User: What surface does this minibinder cover on its target, epidermin decarboxylase from Bacillota?

Target: MYGKLLICATASINVININHYIVELKQHFDEVNILFSPSSKNFINTDVLKLFCDNLYDEIKDPLLNHINIVENHEYILVLPASANTINKIANGICDNLLTTVCLTGYQKLFIFPNMNIRMWGNPFLQKNIDLLKNNDVKVYSPDMNKSFEISSGRYKNNITMPNIENVLNFVLNNEKRPLD

Starting binder: SMTEEELRKLFYEYMEELKERGIKKSVMYELVDLFASLFAKLEGNPDDPDKLEEIAKELREAVEKLLQ

Predicted complex (target, then binder):
């Protein structure tokens, strides 16, 4: 079993079946925990989500949550899926809520899984931000990293390809930093 | 009486057993969806032990059919 994994849930979470991802990840990690952004609450049934994850971090319900403690308690921090807005905030050091503050503080443990419309994906300012993140050891799953596989699909019609659960798991395990004790 | 934590533990024990038996992942995900839908029917009464026990019974029955 690998250590503890945090999923940062943004408004983009409504495009995946997060329960399937949690159940699969729970087979490999000691804990799978969820941190909500305020914008994600309208898209998530937290009562159901509690069945599958180990802990939920909601800064509105628990104002004593501490970003340093959250980062120290996790070996892996995933943004899954990551919107263009969230990627841009992270790349520019914006800390406007607990989620973005955790991502800033824990950037060395960060795994970003982009999902957005293909026109947004092609935006040069977004791509510059992705390159900046990669150049500073943030792990960003993208068509460019998996291009030789195909997807390359450079056949993105309306959205870039969503990473399936196996691809998420393999990306995390093949790019993990050494566990921090 | 059944608690949420006991129900979660039961669910994950079944997921591990199904995995060990080589049950196809698509079928295991259908069980995930069933479990989520059963819990959603509680309509904000997550601590009702009788309702949680009913969910556990339905979960057991579904798993038993898959393992036959």
């Amino acid at each position: 079993m690998y250590g503890k994994l945090l999923i940062c849930a943004t408004a983009s979470i409504n495009v995946i079946n997060i329960n399937h991802y949690i159940v699969e990840l729970k087979q490999h990690f000691d804990e799978v925990n969820i941190l909500f952004s305020p914008s994600s609450k309208n898209f998530i049934n937290t009562d159901v989500l509690k069945l599958f994850c180990d802990n939920l971090y909601d800064e509105i319900k628990d104002p004593l949550l501490n970003h340093i403690n959250i980062v120290e308690n996790h070996e892996y921090i995933l943004v899954l899926p990551a919107s263009a807005n969230t990627i841009n905030k992270i790349a520019n050091g914006i800390c406007d809520n607990l989620l973005t503050t955790v991502c800033l503080t824990g950037y060395q443990k960060l795994f970003i899984f982009p999902n957005m419309n293909i026109r947004m994906w092609g935006n040069p300012f977004l791509q510059k931000n992705i390159d900046l993140l990669k150049n500073n050891d943030v792990k960003v799953y993208s068509p460019d990293m998996n291009k030789s596989f195909e997807i390359s699909s450079g056949r993105y019609k309306n959205n870039i390809t969503m990473p399936n659960i196996e691809n998420v798991l393999n990306f995390v395990l093949n790019n993990e930093k050494r566990p921090l004790d | 009486s059944m608690t949420e934590e006991e129900l979660r533990k039961l669910f994950y024990e079944y997921m591990e057993e199904l995995k060990e038996r080589g049950i196809k992942k698509s079928v295991m995900y259908e069980l995930v969806d069933l479990f989520a839908s059963l819990f959603a029917k509680l309509e904000g009464n997550p601590d009702d032990p009788d309702k949680l026990e009913e969910i556990a019974k339905e979960l057991r029955e579904a798993v038993e059919k898959l393992l036959q």

Advisor: It covers a mostly helical patch, where the target's hydrophobic Val23, Val48, Leu51 and Phe52 are bordered by polar His20, Glu24, Asp47 and Asp54. Two binder helices lie across it. All structures and binding effects here are computed, not measured in a laboratory. Each variant is compared with the parent sequence, the best binder so far.

User: What do the binder mutations Phe11Trp, Lys25Ala and Phe39Met do together?

Advisor: They bring a large predicted loss. Originally, Phe11 rests against target Val23 and Phe52, Lys25 pairs with target Glu24, and Phe39 covers target Asp47, Val48 and Leu51. The variant cannot be placed reliably on the target, so contacts cannot identify the cause.

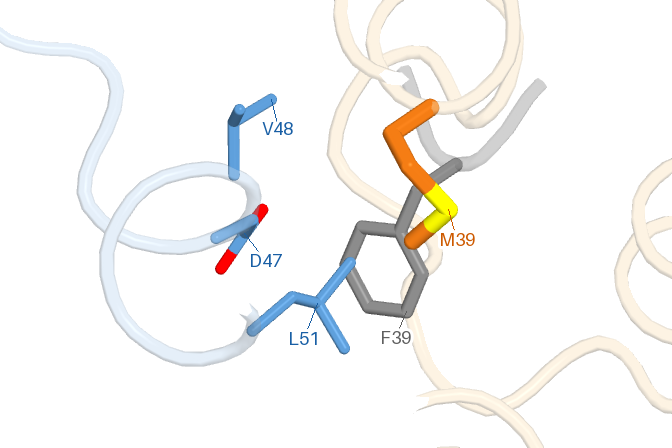
Phe39Met is shown beside target Asp47, Val48 and Leu51, with the old side chain gray, the new one orange and the target's residues blue. Here and below, any dashes link polar atoms that lie close in one sampled model; the text counts only contacts that most of the models share.

User: What about Glu4Arg with Leu38Ala?

Advisor: This variant ranks higher and becomes the parent sequence. Glu4, in the first helix, has no lasting contact, whereas Arg4 forms a salt bridge with target Asp47, hydrogen-bonds to its backbone and leans on target Leu51. Neither residue at position 38 engages the target, so the new charge pairing is the likelier explanation.

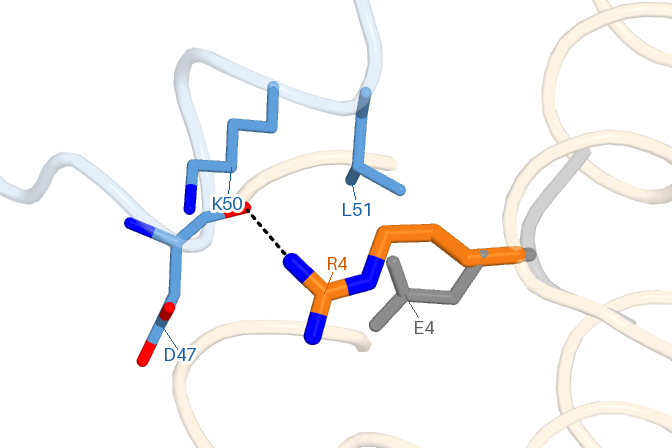
Glu4Arg is shown with target Asp47, Lys50 and Leu51.

User: And Met15Leu with Ala40Ser?

Advisor: The pair is predicted to be harmless but no improvement, and is not kept. Met15 sits against target Val23, while leucine only grazes it and Gln27. Either residue at position 40 just brushes target Asn45 and Val48.

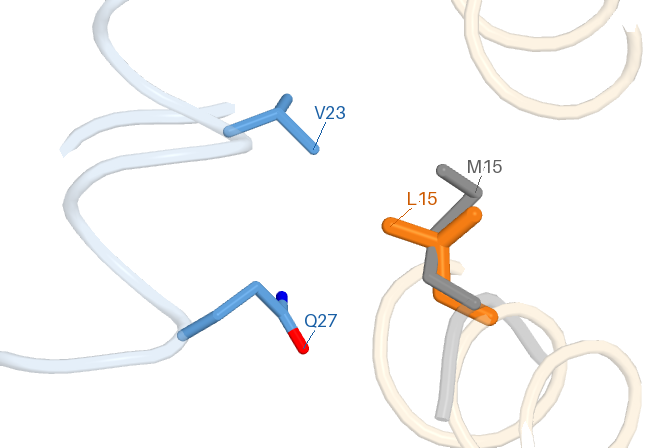
Met15Leu appears with target Val23 and Gln27.

User: How do Lys19Tyr and Tyr29Ser fare?

Advisor: They are predicted to impair binding. Position 19 loses its hydrogen bond to target Gln27. Tyr29, in the second helix, lies against target His20 and Ile165 and hydrogen-bonds to Glu24, but the short serine scarcely reaches His20. Either loss could matter.

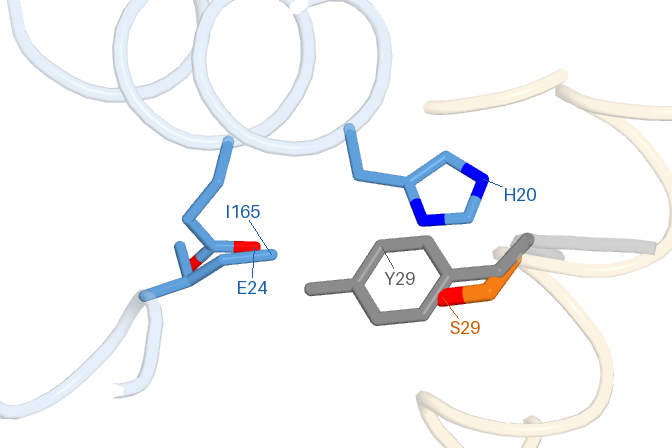
Tyr29Ser is drawn with target His20, Glu24 and Ile165.

User: What happens with Tyr12Phe and Ala40Pro?

Advisor: The variant ranks lower. Phe12 keeps tyrosine's packing against target Val23, Lys26 and Phe52, but lacks the hydroxyl to bond with Phe52's backbone. Pro40 remains peripheral, though proline may strain the helix. New bonds from binder Arg8 to the target backbone apparently do not compensate.

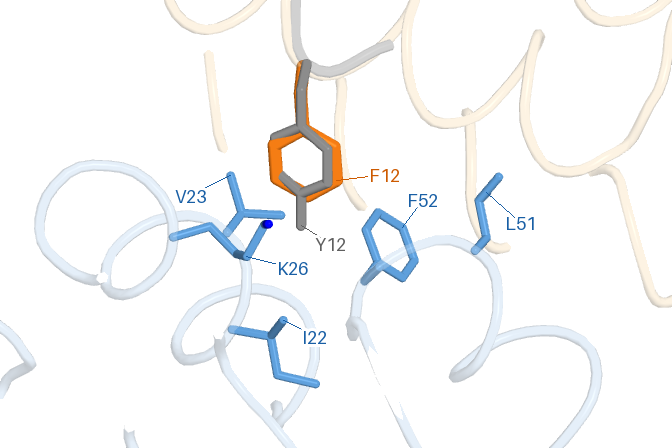
Tyr12Phe is shown near target Val23, Lys26 and Phe52.

User: Arg8Val with Phe39Ile?

Advisor: The predicted loss is large. Val8 still meets target Leu51 but cannot replace arginine's salt bridge to Asp54. Ile39 retains target Val48 and Leu51 without reaching Asp47, which also loses its salt bridge to binder Arg4. Both shorter side chains seem to leave the target's acidic rim less engaged.

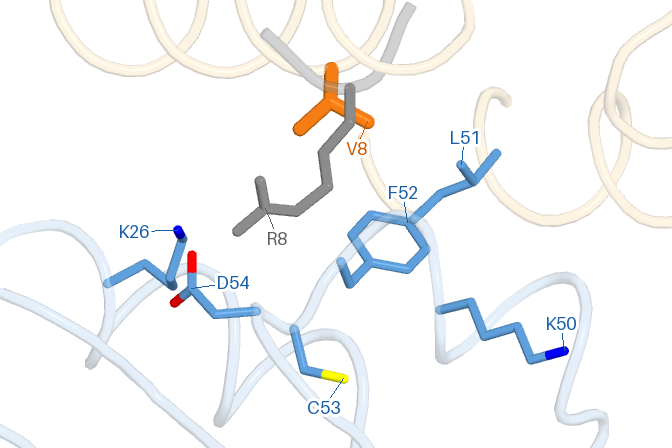
Arg8Val appears with target Lys26 and Lys50 through Asp54.

User: What of Phe11His, Tyr29Phe and Ala36Met?

Advisor: Together they rank far lower. His11 loses target Val23, and Phe29 loses target Ile165 and its hydrogen bonds to His20 and Glu24. Met36 extends beyond target Phe52 to Asn19 and Val48, while binder Val32 loses Asn19, which suggests crowding.

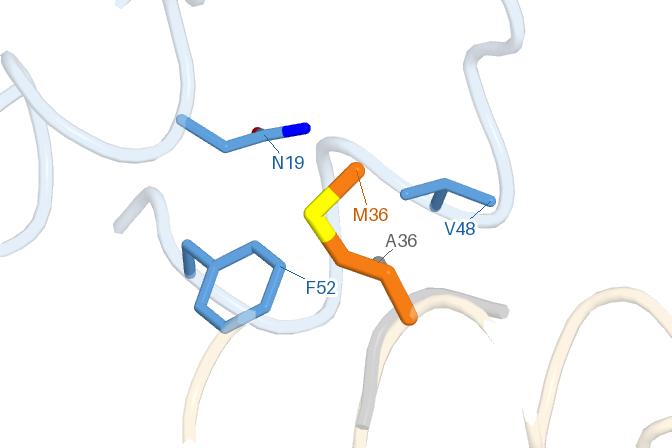
Ala36Met is drawn with target Asn19, Val48 and Phe52.

User: And Tyr29Trp with Ala36Leu?

Advisor: These are predicted to be very harmful. Trp29 lies against target His20, Val23 and Glu24 but lacks tyrosine's hydrogen bonds. Leu36 reaches the same residues as methionine, and binder Asp33 loses its bond to target Asn17. Extra bulk may displace neighbouring contacts.

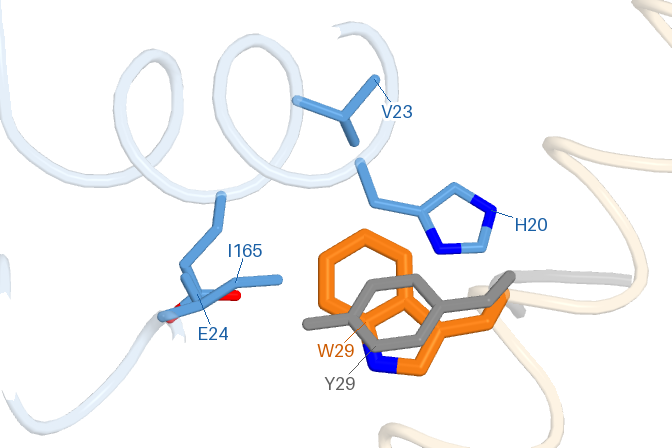
Tyr29Trp is shown with target His20, Val23, Glu24 and Ile165.

User: How about Tyr12Gln and Val32Ile?

Advisor: The result is a predicted loss. Gln12 only skims target Lys26 and Phe52, giving up the ring's packing and the backbone hydrogen bond. Ile32 keeps valine's partners, so position 12 is the likelier cause.

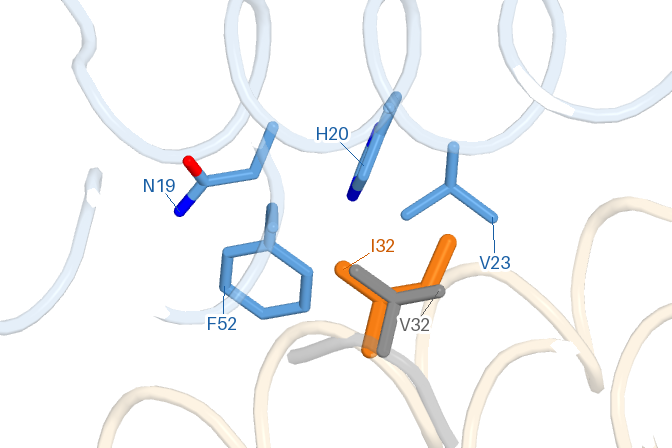
Val32Ile appears among target Asn19, His20, Val23 and Phe52.

User: What do Leu7Met and Val32Tyr do?

Advisor: They are predicted to impair binding severely. Met7 meets target Leu51 more fully, and Tyr32 hydrogen-bonds to target Asn19 but leaves His20. Binder Tyr29 also loses its bond to His20, and binder Arg4 its salt bridge. The large ring may shift the binder at a site that fits valine.

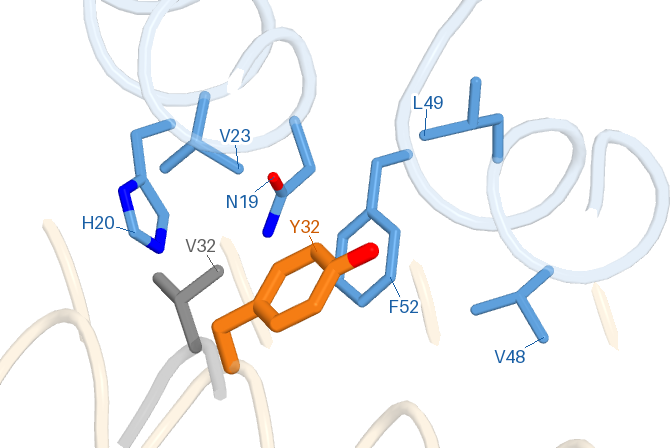
Val32Tyr is drawn near target Asn19, His20, Val23 and Phe52.

User: Arg8Asp with Met15Val?

Advisor: This pair ranks lower. Asp8 keeps target Leu51 but loses the salt bridge to Asp54, and binder Arg4 loses its bridge too. Val15 still touches target Val23, so the charge reversal is the more plausible cause.

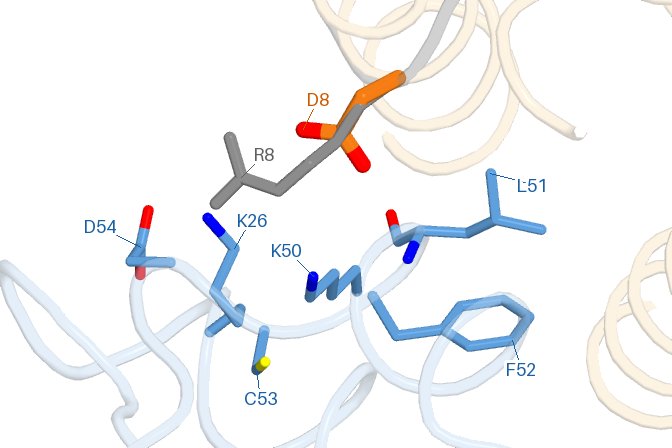
Arg8Asp is shown with target Lys26 and Lys50 through Asp54.

User: What if Tyr12Gln comes with Ala40Val?

Advisor: That gives a large predicted loss. Gln12 again surrenders tyrosine's packing and hydrogen bond, and binder Arg4 comes off target Leu51. Val40 stays marginal, like alanine, so the contacts do not clearly explain the steeper drop.

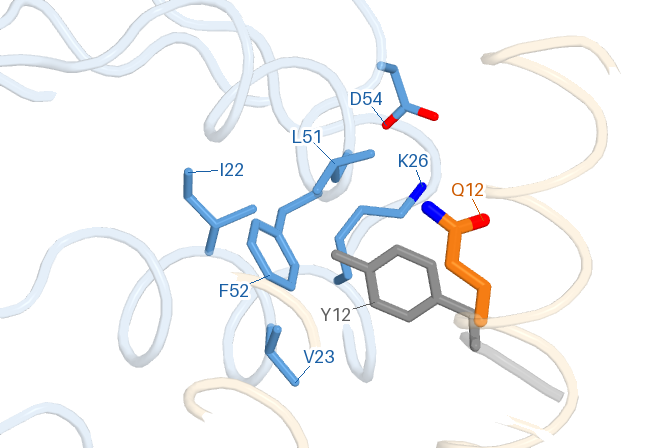
Tyr12Gln appears near target Val23, Lys26, Phe52 and Asp54.

User: And Arg4Gly with Arg8Tyr?

Advisor: The variant ranks much lower. Gly4 abandons target Asp47 and Leu51. Tyr8 lies along target Leu51 through Asp54 and hydrogen-bonds to Lys26 and Asp54, but carries no charge. Those contacts apparently cannot make up for removing both arginines.

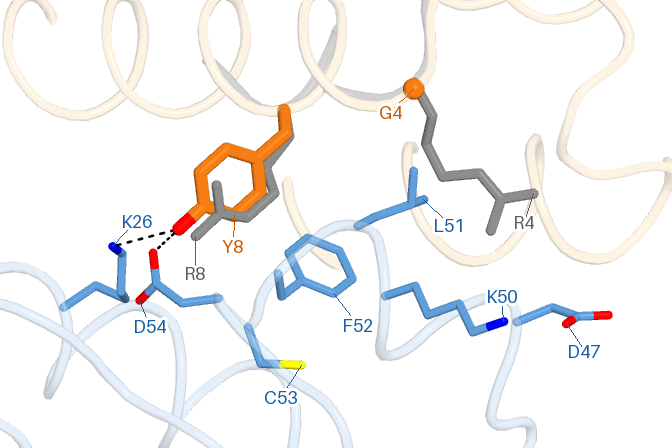
Arg8Tyr and Arg4Gly are drawn with target Lys26, Asp47 and Lys50 through Asp54.

User: How do Lys25Glu and Phe39Gln fare?

Advisor: They are predicted to be strongly harmful. Lys25 pairs with target Glu24 and Glu166, whereas Glu25 puts a negative charge beside Glu24, probably causing repulsion. Gln39 loses target Asp47 and sets a polar amide near hydrophobic Val48 and Leu51.

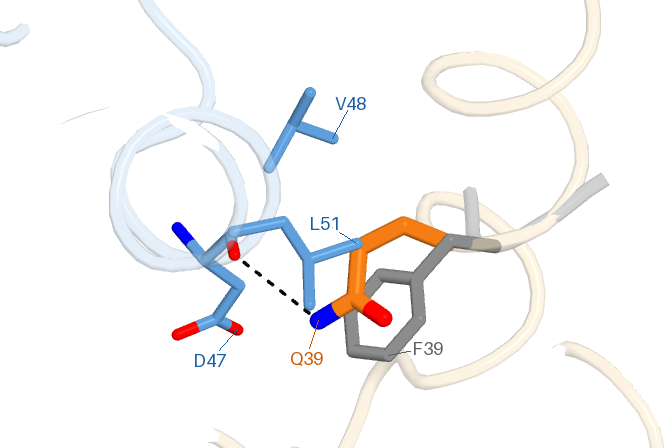
Phe39Gln is shown with target Asp47, Val48 and Leu51.

User: What about Lys24Ser, Phe39Met and Pro46Ala?

Advisor: They give a predicted gain, and all are carried forward. Flexible, nonpolar Met39 keeps phenylalanine's contacts with target Asp47, Val48 and Leu51. Binder loop positions 24 and 46 have little or no target contact before or after. Binder Arg8 gains hydrogen bonds to the backbone of target Lys50, Leu51 and Phe52, although bonds to target Gln27 and Asn17 vanish and binder Tyr12 leaves target Val23. The binder may settle differently, but no single mutation can be credited.

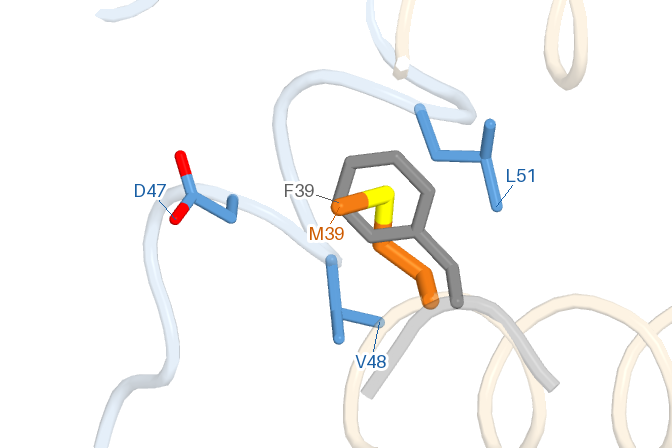
Phe39Met appears with target Asp47, Val48 and Leu51.

User: Which design is best overall?

Advisor: The one carrying Glu4Arg, Lys24Ser, Leu38Ala, Phe39Met and Pro46Ala. It ranks far higher than the start, with a confidently predicted interface.

Final binder: SMTREELRKLFYEYMEELKERGISKSVMYELVDLFASAMAKLEGNADDPDKLEEIAKELREAVEKLLQ

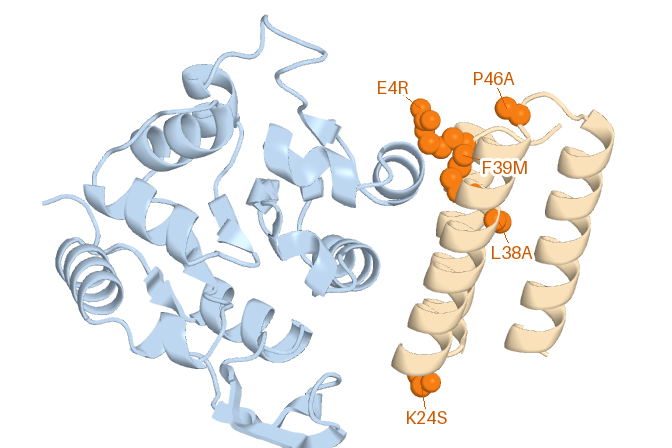
The final complex shows the target in pale blue and the binder in pale orange, with side chains that differ from the start as orange spheres.

User: What does this target want from a binder?

Advisor: The predictions favor a hydrophobic center flanked by positive charges, with binder Arg4, Arg8 and Lys25 facing target Asp47, Asp54 and the Glu24/Glu166 pair, respectively. Binder Phe11 and Phe35 cover target Phe52, while tyrosines at 12 and 29 supply both packing and hydrogen bonds. Compact residues are favored at 32 and 36, and methionine or phenylalanine at 39.

They disfavor removing or reversing those charges, replacing the tyrosines, adding much bulk at 32 or 36, and placing isoleucine or glutamine at 39. Because the mutations come in groups, each positional preference remains an inference.